Client: Which surface of the target does the binder cover?

Consultant: A mostly helical face of a DUF2493 domain-containing protein from Pseudomonadota, along with an adjoining loop. All structures and binding effects here are computed by a model, not measured.

Client: The target sequence is MTIIVCGGRHFSNYSYLHGFLNCLNIIRPITRIRHGNASGADTYADEWARNLGIPREPCPAHWVRYGKAAGPIRNGDMLSMGDVDLVVAFPGGRGTADMVEQAKAAGVGVILA

The starting antibody Fv is VH: QVQLQQSGPELVKPGASVKISCKASGYTFTDSPMNWVKQRPGQGLEWIGRIILKYDFTNYSEKFKGKATLTADKSSSTAYMHLSSLTSVDSAVYFCARGPVGTVGGYYLDYWGQGTSVTVSS VL: DILLTQSPAILSVSPGERVSLSCRASQSVSKFLHWYQQRTNGSPRPLIKYASQLLSGIPSRFSGSGSGTDFTLNINSVESEDIADYFCQQGKGLKLTFGAGTKLELK

Backbone model:
């Protein structure tokens, strides 16, 4: 399955994130991850996927072009870029909450990790 | 209970401008983006642009840049579209339509206004 | 821009017939394709969101299917009130596009 990973820029519990994704991968094999290319949860998910040879799709926000709308626009783009089966949200702030809200509005399942 | 009430029909001369209003009720105005759509008689729908009220961001279809200007008054829950330098190809029905709550773009349009007819003649 | 091609342009039917309306996208829109009904002099009415999800208050004779580039709207037994124009719409990214529509009319 293709998943989106989000979470806080200051999320620091790499071991928890690693363990959660390992367990999820056993239940439903993860074949691609997508993330916002931010620090914290996004970076740890990227590293997890790289270590396992799982394809990664970093999706940076375009701050110069979109200003304060850049993060929310990037979150919407992650949902629409291709088939996404699940959003996995680690603890985070307003950007994570926006990702979860848009996923629900788009009918994409969300796991709050 | 969600309602989008548009201003009435406009009959204008070539070269004039028009400002169409869309008053929203039954929801928190800034929680949903407002879109505008053009329909010429017997033709399909053309997306004009969107104002993302939550983040004060506006984007336009390339065809309508310089033709349409989208604004809003948050205190009155009213969106506006200004059309400039009108010609016969601007004669159409114009709709406002919102996106789902909590979205910014890339979605369907869940509620539509009744449409505003603009006729550009002689 | 993502082009949406609807076919047929016009479909003439008798009441009770099953119909299928096609919408094809020039590139994948995943499940972000939506269907609208527009009756003469009316506003577009959303019928189906995200390819297959029926909106509240829409009769169960309507259904949608597809993903990626090929999408279908079905009406399993056409009623006279279904005479309208039908549009597909995609919203990938910040720009929306509409198909040219299919006009459904009575024989």
């Amino acid at each position: 399955m293709t998943i989106i990973v989000c979470g806080g820029r200051h999320f620091s519990n790499y071991s928890y994130l690693h363990g959660f994704l390992n367990c999820l991968n056993i239940i439903r094999p993860i074949t691609r991850i997508r993330h916002g290319n931010a620090s914290g949860a996004d970076t740890y998910a990227d590293e997890w996927a790289r270590n396992l040879g799982i394809p990664r799709e970093p999706c940076p926000a375009h701050w110069v072009r979109y200003g304060k709308a850049a993060g929310p626009i990037r979150n919407g783009d992650m949902l629409s870029m291709g088939d996404v089966d699940l959003v996995v949200a680690f603890p985070g702030g307003r950007g994570t909450a926006d990702m979860v809200e848009q996923a629900k509005a788009a009918g994409v399942g969300v796991i709050l990790a | 209970q969600v309602q989008l009430q548009q201003s009435g029909p406009e009959l204008v001369k070539p070269g004039a401008s028009v400002k169409i209003s869309c008053k929203a009720s039954g929801y928190t105005f800034t929680d949903s983006p407002m879109n505008w759509v053009k329909q010429r008689p017997g033709q399909g729908l053309e997306w004009i642009g969107r104002i993302i009220l939550k983040y004060d961001f506006t984007n336009y279809s390339e065809k309508f840049k310089g033709k349409a200007t989208l604004t809003a008054d948050k205190s009155s829950s009213t969106a506006y579209m200004h059309l400039s330098s009108l010609t016969s190809v601007d004669s159409a029905v114009y709709f406002c339509a919102r996106g789902p709550v909590g979205t910014v773009g890339g979605y369907y349009l869940d509620y539509w206004g009744q449409g505003t007819s603009v006729t550009v003649s002689s | 821009d993502i082009l949406l091609t609807q076919s047929p342009a016009i479909l003439s039917v008798s009441p009770g017939e099953r119909v299928s309306l096609s919408c094809r996208a020039s590139q994948s829109v995943s499940k972000f394709l939506h269907w609208y009904q527009q009756r003469t002099n009316g506003s577009p009415r959303p019928l189906i969101k995200y390819a297959s999800q029926l909106l509240s208050g829409i009769p169960s004779r309507f259904s949608g299917s597809g993903s990626g580039t090929d999408f279908t709207l079905n009406i399993n037994s056409v009623e006279s009130e279904d005479i309208a124009d039908y549009f597909c719409q995609q919203g990938k990214g910040l720009k929306l596009t509409f198909g040219a529509g299919t006009k459904l009319e009575l024989k």

How do we name residues?

Consultant: H: marks the binder's heavy chain and L: its light chain, each numbered sequentially. Unprefixed residues are the target's. Each design is built on, and compared with, the incumbent, the best so far.

Client: H:Tyr107 in CDR-H3 hydrogen-bonds to Gln102 and touches Ala106. L:Tyr50 in CDR-L2 rests against Ala105 and Ala106, bonding to Ala105's backbone. Tell me whether H:Y107F with L:Y50F affects binding.

Consultant: It seems to: predicted binding improves, and both replacements enter the incumbent. The hydrogen bonds go, but the rings keep their alanine contacts. Perhaps this nonpolar patch doesn't repay the cost of stripping water from hydroxyls.

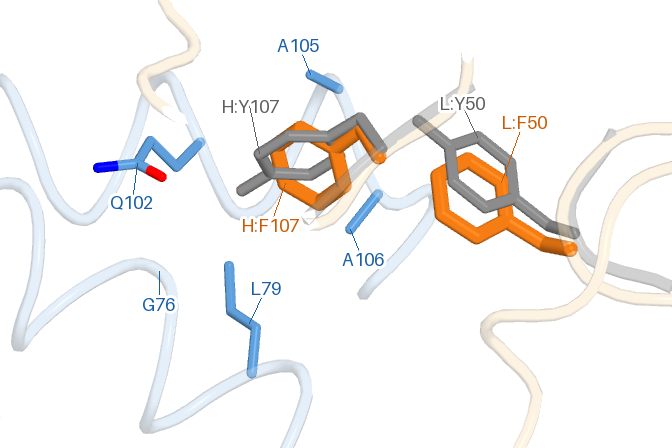
H:Y107F and L:Y50F near Gln102, Ala105 and Ala106, with old side chains gray, new ones orange and target residues blue. Here and below, any dashes link polar atoms that lie close in one sampled model; the text follows the consensus of the predictions, so the two can differ.

Client: L:Ser30 in CDR-L1 touches Gly82 and hydrogen-bonds to Asp83, while L:Gly93 in CDR-L3 bonds through its backbone to Ser80. True or false: L:S30R with L:G93H strengthens binding.

Consultant: False; predicted binding gets much weaker. The binder docks differently, with the arginine bonding to Ala106's backbone and the histidine grazing Asp83. The original pose may lack room for both larger residues.

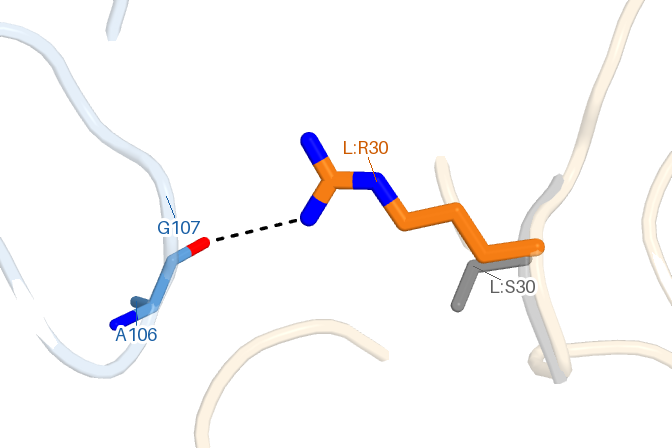
L:S30R near Ala106 and Gly107, with the old binder laid onto the new pose.

Client: H:Phe57 in CDR-H2 lies against Tyr66, Ala69 and Ile73, and L:Gly91 just brushes Ser80. Would you expect H:F57I with L:G91V to destabilise the complex?

Consultant: Yes, it is likely destabilised severely. Isoleucine only skims Ala69, and valine still only skims Ser80. H:Ile52 leaves Ile73, L:Lys92 leaves Ser80, and the salt bridge from H:Asp56 to Lys68 breaks. A branched side chain probably covers less of this helix than a ring.

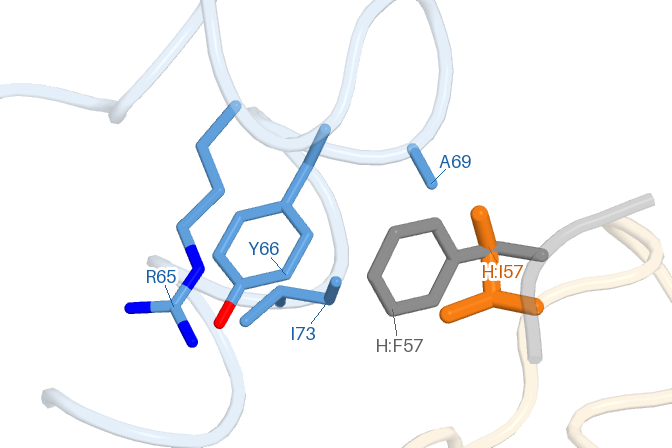
H:F57I beside Tyr66, Ala69 and Ile73.

Client: H:Ile52 in CDR-H2 contacts Ile73, and L:Phe50 covers Ala105 and Ala106. Suppose H:I52A and L:F50L were introduced. What would happen?

Consultant: Binding would probably weaken sharply. The model finds no dependable arrangement, so new contacts are unknown. Shrinking two hydrophobic side chains may leave gaps on both helices.

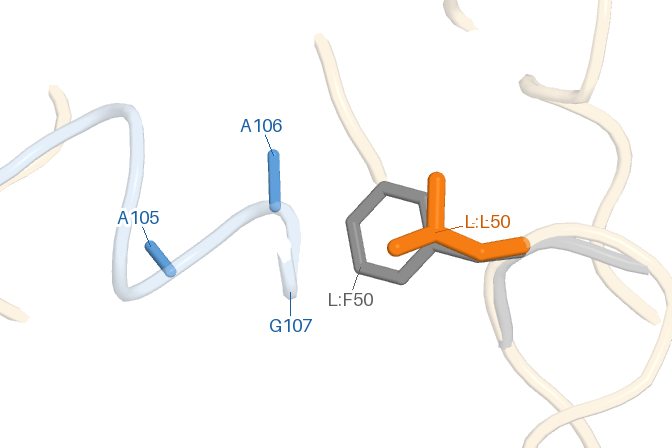
L:F50L near Ala105 and Ala106, with the variant laid onto the earlier pose.

Client: H:Val104 in CDR-H3 meets Pro72 and Ile73, near H:Phe57's patch. Tell me whether H:F57Y with H:V104F affects binding.

Consultant: It seems to: predicted binding weakens greatly. Tyrosine keeps the old ring's partners, but H:Phe104 reaches only Pro72. H:Ile52 loses Ile73 and the Lys68 salt bridge goes, which suggests crowding around Ile73.

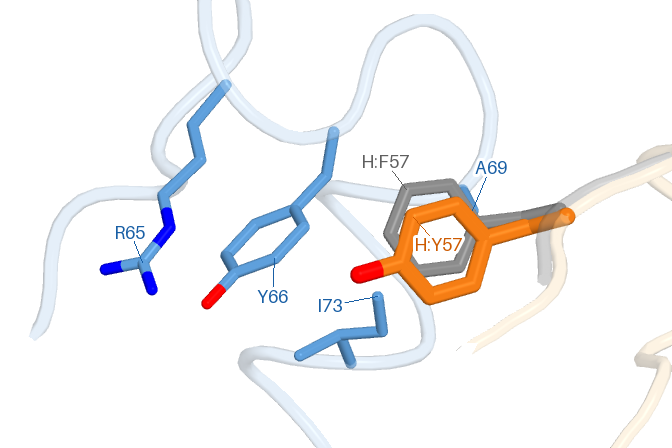
H:F57Y beside Tyr66, Ala69 and Ile73.

Client: Take H:Phe57 on its helix and L:Gly91 near Ser80 again. True or false: H:F57D with L:G91N strengthens binding.

Consultant: False; binding is predicted to fall steeply. Aspartate retains only Ala69, and asparagine hardly reaches Ser80. Contacts appear elsewhere, including H:Phe107 with Leu79, but the Lys68 salt bridge goes, L:Lys92 loses Ser80 and L:Leu94 loses Tyr66. A short, charged group likely suits this greasy patch poorly.

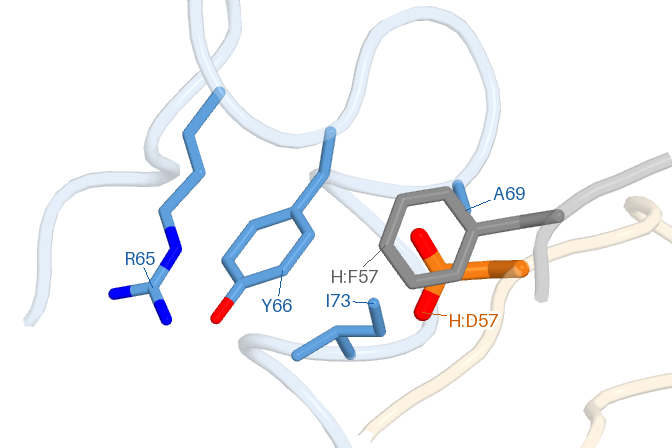
H:F57D beside Tyr66, Ala69 and Ile73.

Client: In CDR-L3, L:Gly93 bonds to Ser80 and L:Leu94 sits against Tyr66 and Ile73. Would you expect L:G93D with L:L94P to destabilise the complex?

Consultant: Yes, it is likely much less stable, and its geometry is too uncertain to read. Losing glycine's flexibility while adding proline's rigidity could distort the loop.

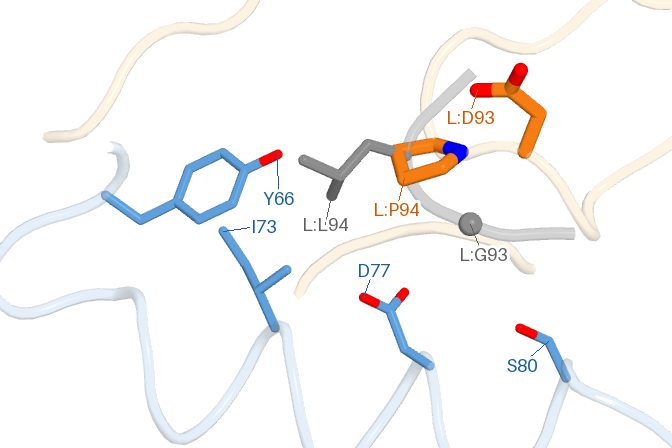
L:G93D and L:L94P near Tyr66, Ile73, Asp77 and Ser80.

Client: H:Tyr55 in CDR-H2 lies across Lys68, Ala69 and Pro72. Suppose H:Y55D were introduced with L:L94F, replacing that leucine beside Tyr66 and Ile73. What then?

Consultant: Binding would probably weaken a great deal. No trustworthy placement emerges. Aspartate removes a broad ring from Pro72, and phenylalanine may overfill the leucine's space, but either explanation is tentative.

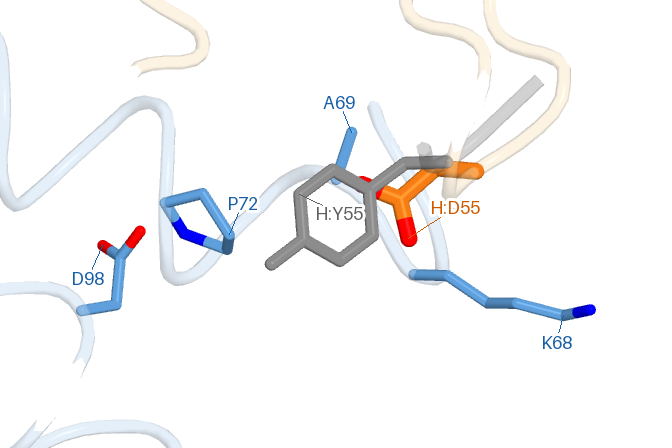
H:Y55D near Lys68, Ala69, Pro72 and Asp98.

Client: In CDR-L1, L:Lys31 grazes Asp83 and L:Phe32 contacts Leu79 and Ser80. Tell me whether L:K31A with L:F32L affects binding.

Consultant: It seems to: predicted binding drops sharply. Alanine makes no consistent contact, leucine keeps only Ser80, and L:Lys92 loses Ser80. The pair appears to give up contacts without gaining any, and losing a positive charge near Asp83 may contribute.

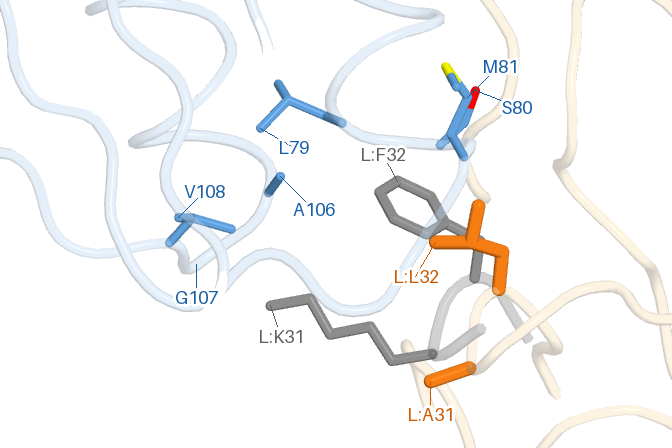
L:K31A and L:F32L near Leu79, Ser80 and Met81.

Client: Consider H:Tyr55, over Lys68, Ala69 and Pro72, and L:Ser30, bonded to Asp83. True or false: H:Y55R with L:S30H strengthens binding.

Consultant: False; modelled binding gets far weaker. Arginine keeps the tyrosine's partners and bonds to Lys68's backbone. Histidine touches Met81 and Gly82 but lacks the Asp83 bond, while L:Lys92 loses Ser80 and Met81, and L:Gly93 loses its Ser80 bond. The loosened light chain may be the main cost.

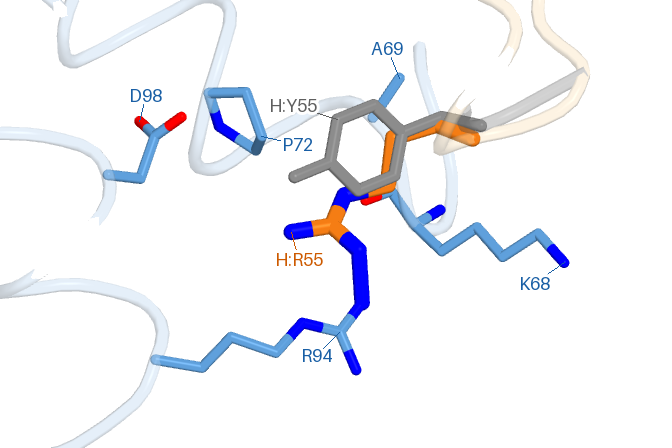
H:Y55R near Lys68, Ala69, Pro72 and Asp98.

Client: With L:Ser30 at Gly82 and Asp83, and L:Leu94 at Tyr66 and Ile73, would you expect L:S30N with L:L94M to destabilise the complex?

Consultant: No, stability likely stays about the same, and the incumbent stands. Asparagine keeps Gly82 and bonds to Ser80's backbone instead of Asp83. Methionine holds only Ile73, H:Ile52 loses Ile73, and L:Lys92 loses Met81. A compact polar residue and a flexible nonpolar one seem to be adequate substitutes.

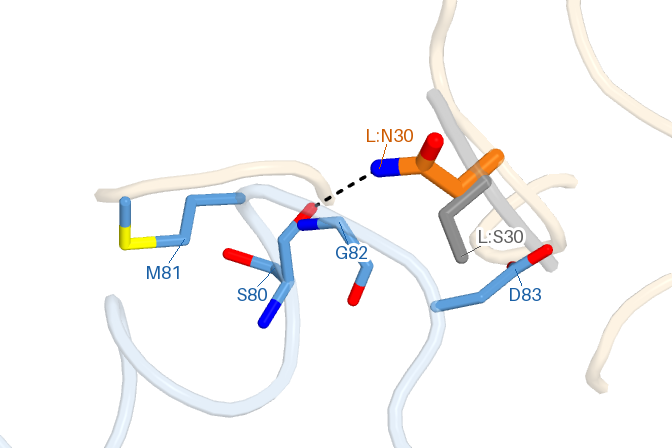
L:S30N near Ser80, Met81, Gly82 and Asp83.

Client: H:Gly102 in CDR-H3 lightly touches Asp98, Glu101 and Gln102. Suppose H:G102K were introduced with H:F57L, at the Tyr66, Ala69 and Ile73 patch. What would happen?

Consultant: Binding would probably weaken drastically. Lysine only brushes Glu101 and Gln102, forming no salt bridge, and leucine only brushes the ring's former partners. H:Ile52 loses Ile73, H:Phe107 loses Ala106, and the Lys68 salt bridge breaks. Poorer packing seems to go uncompensated by the added charge.

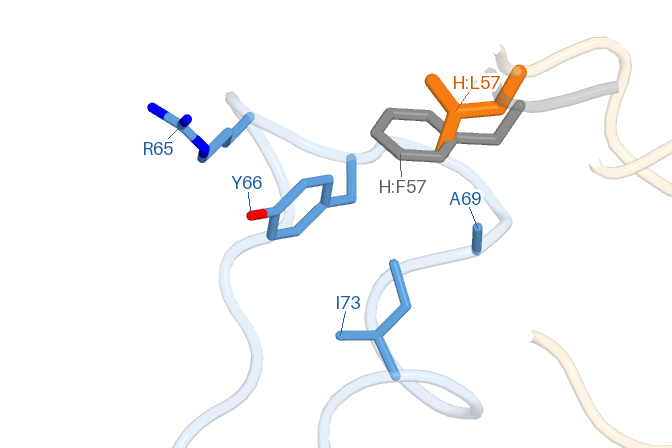
H:F57L beside Tyr66, Ala69 and Ile73.

Client: H:Val104 meets Pro72 and Ile73, and L:Phe32 meets Leu79 and Ser80. Tell me whether H:V104T with L:F32M affects binding.

Consultant: It seems to: predicted binding weakens. Threonine keeps valine's contacts but brings a hydroxyl to a nonpolar spot, which may cost something. Methionine, like leucine earlier, holds only Ser80, and L:Lys92 again loses Ser80.

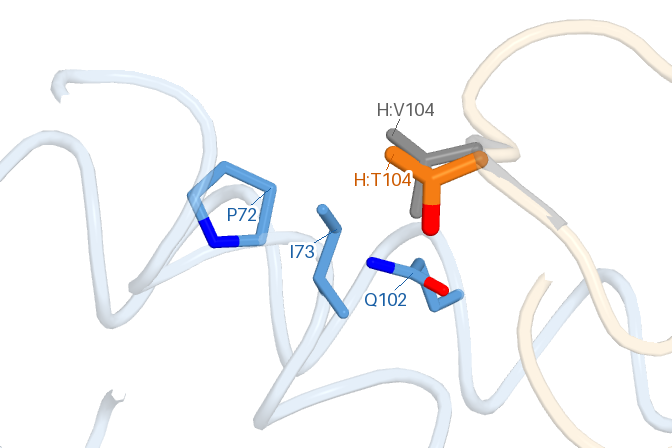
H:V104T near Pro72, Ile73 and Gln102.

Client: H:Phe57 and H:Val104 both contact Ile73. True or false: H:F57W with H:V104M strengthens binding.

Consultant: False; expected binding gets much weaker. Both keep their predecessors' partners, yet H:Ile52 loses Ile73 and the Lys68 salt bridge disappears. As with the earlier enlargement of this pair, extra bulk may displace neighbours.

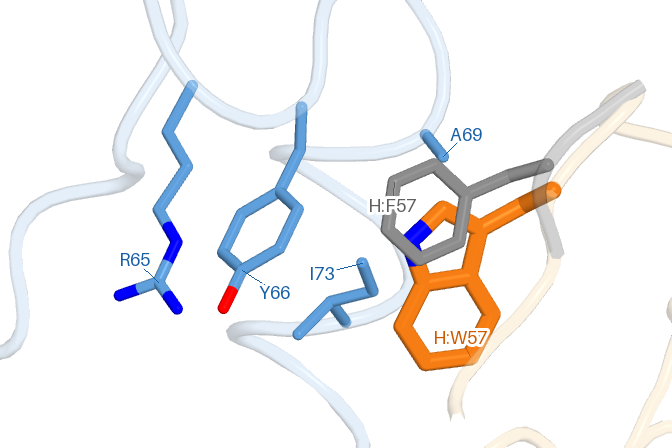
H:F57W beside Tyr66, Ala69 and Ile73.

Client: L:Phe32 touches Leu79 and Ser80, and L:Leu94 touches Tyr66 and Ile73. Would you expect L:F32G with L:L94I to destabilise the complex?

Consultant: No, it is likely stabilised, and both replacements join the incumbent. The pose shifts: glycine forms a backbone-to-backbone hydrogen bond with Met81, while isoleucine keeps leucine's partners. H:Phe107 gains Gly76 and Leu79, and H:Lys54 forms a salt bridge with Glu101. H:Tyr55 and H:Asp56 release Lys68, and L:Ser30 releases Gly82. Removing the side chain may permit a close approach that leucine and methionine block, though isoleucine could share the credit.

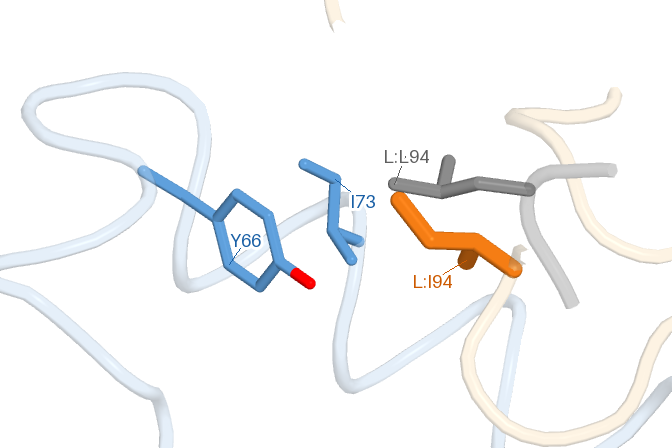
L:L94I beside Tyr66 and Ile73.

Client: H:Lys54 in CDR-H2 now pairs with Glu101, and H:Gly102 skims Glu101, Gln102 and Ala105. Suppose H:K54S and H:G102S were introduced. What would happen?

Consultant: Binding would probably weaken greatly, and the model cannot settle on a pose. Serine cannot supply the salt bridge, and replacing glycine may strain CDR-H3.

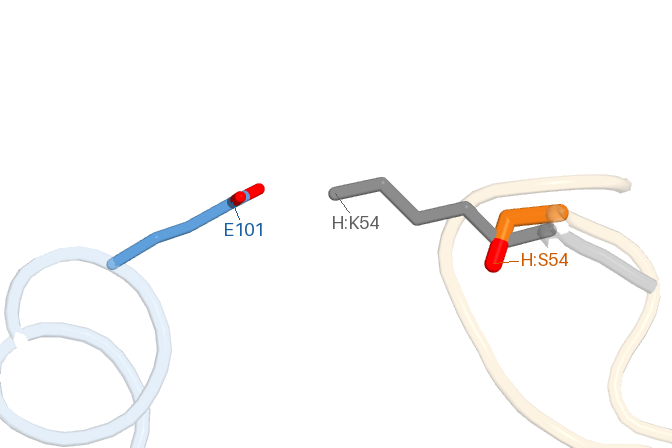
H:K54S near Glu101, with the variant laid onto the earlier pose.

Client: In CDR-H3, H:Val101 grazes Ala105 and H:Thr103 rests against it. Tell me whether H:V101E with H:T103S affects binding.

Consultant: It seems to: predicted binding improves, making this the incumbent. Glutamate only grazes Ala105, and serine lightly meets Gln102 and Ala105. H:Phe107 gains Ala105 but loses Gly76, L:Phe50 loses Ser80, and L:Ile94 loses Tyr66. These contacts don't explain the gain.

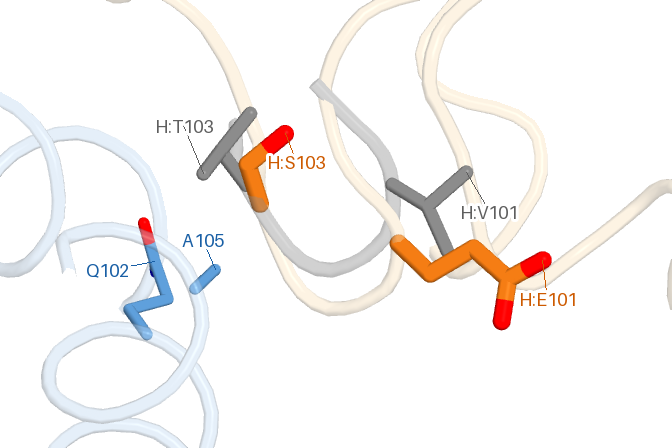
H:V101E and H:T103S near Gln102 and Ala105.

Client: Which design is best overall?

Consultant: That one, carrying H:V101E, H:T103S, H:Y107F, L:F32G, L:Y50F and L:L94I. It is predicted to bind far better than the start, with a confidently modelled interface. Its sequence is VH: QVQLQQSGPELVKPGASVKISCKASGYTFTDSPMNWVKQRPGQGLEWIGRIILKYDFTNYSEKFKGKATLTADKSSSTAYMHLSSLTSVDSAVYFCARGPEGSVGGFYLDYWGQGTSVTVSS VL: DILLTQSPAILSVSPGERVSLSCRASQSVSKGLHWYQQRTNGSPRPLIKFASQLLSGIPSRFSGSGSGTDFTLNINSVESEDIADYFCQQGKGIKLTFGAGTKLELK

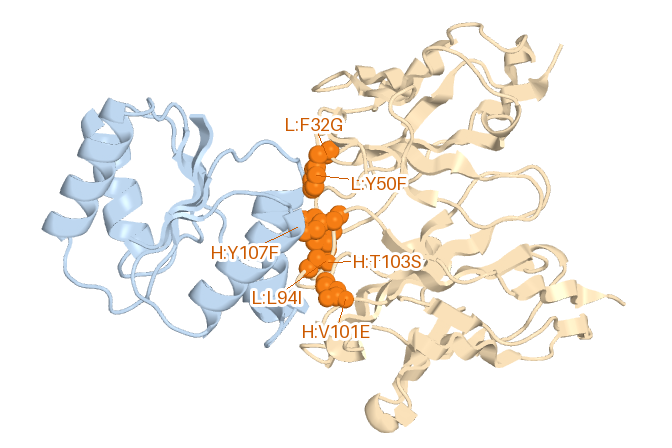
The final complex, with the target pale blue, the binder pale orange and side chains differing from the start as orange spheres.

Client: What does this target want from a binder?

Consultant: The predictions favor closely fitted hydrophobic side chains on its helices. H:Ile52, H:Phe57, H:Val104 and L:Ile94 converge on Ile73, with H:Phe57 also covering Tyr66 and Ala69. H:Tyr55 lies on Pro72 and bonds to Asp98. Phenylalanine suits H:107, spanning Leu79, Ser80, Ala105 and Ala106, and L:50, against Gly82 and Ala106.

Around the target's loop, they favor close hydrogen bonding. L:Lys31 and L:Gly32 pair with Met81's backbone, L:Ser30 bonds to Asp83, and nearby L:Gly93 bonds to Asp77. Salt bridges are less clear: the one to Lys68 is dispensable, and the one to Glu101 doesn't stand out in the final interface.

They argue against replacing H:Phe57 or H:Tyr55, enlarging H:Val104, putting bulky residues at L:30, or giving side chains to the glycines at H:102, L:91 and L:93. Every replacement comes paired with another, so these single-position preferences remain inferences.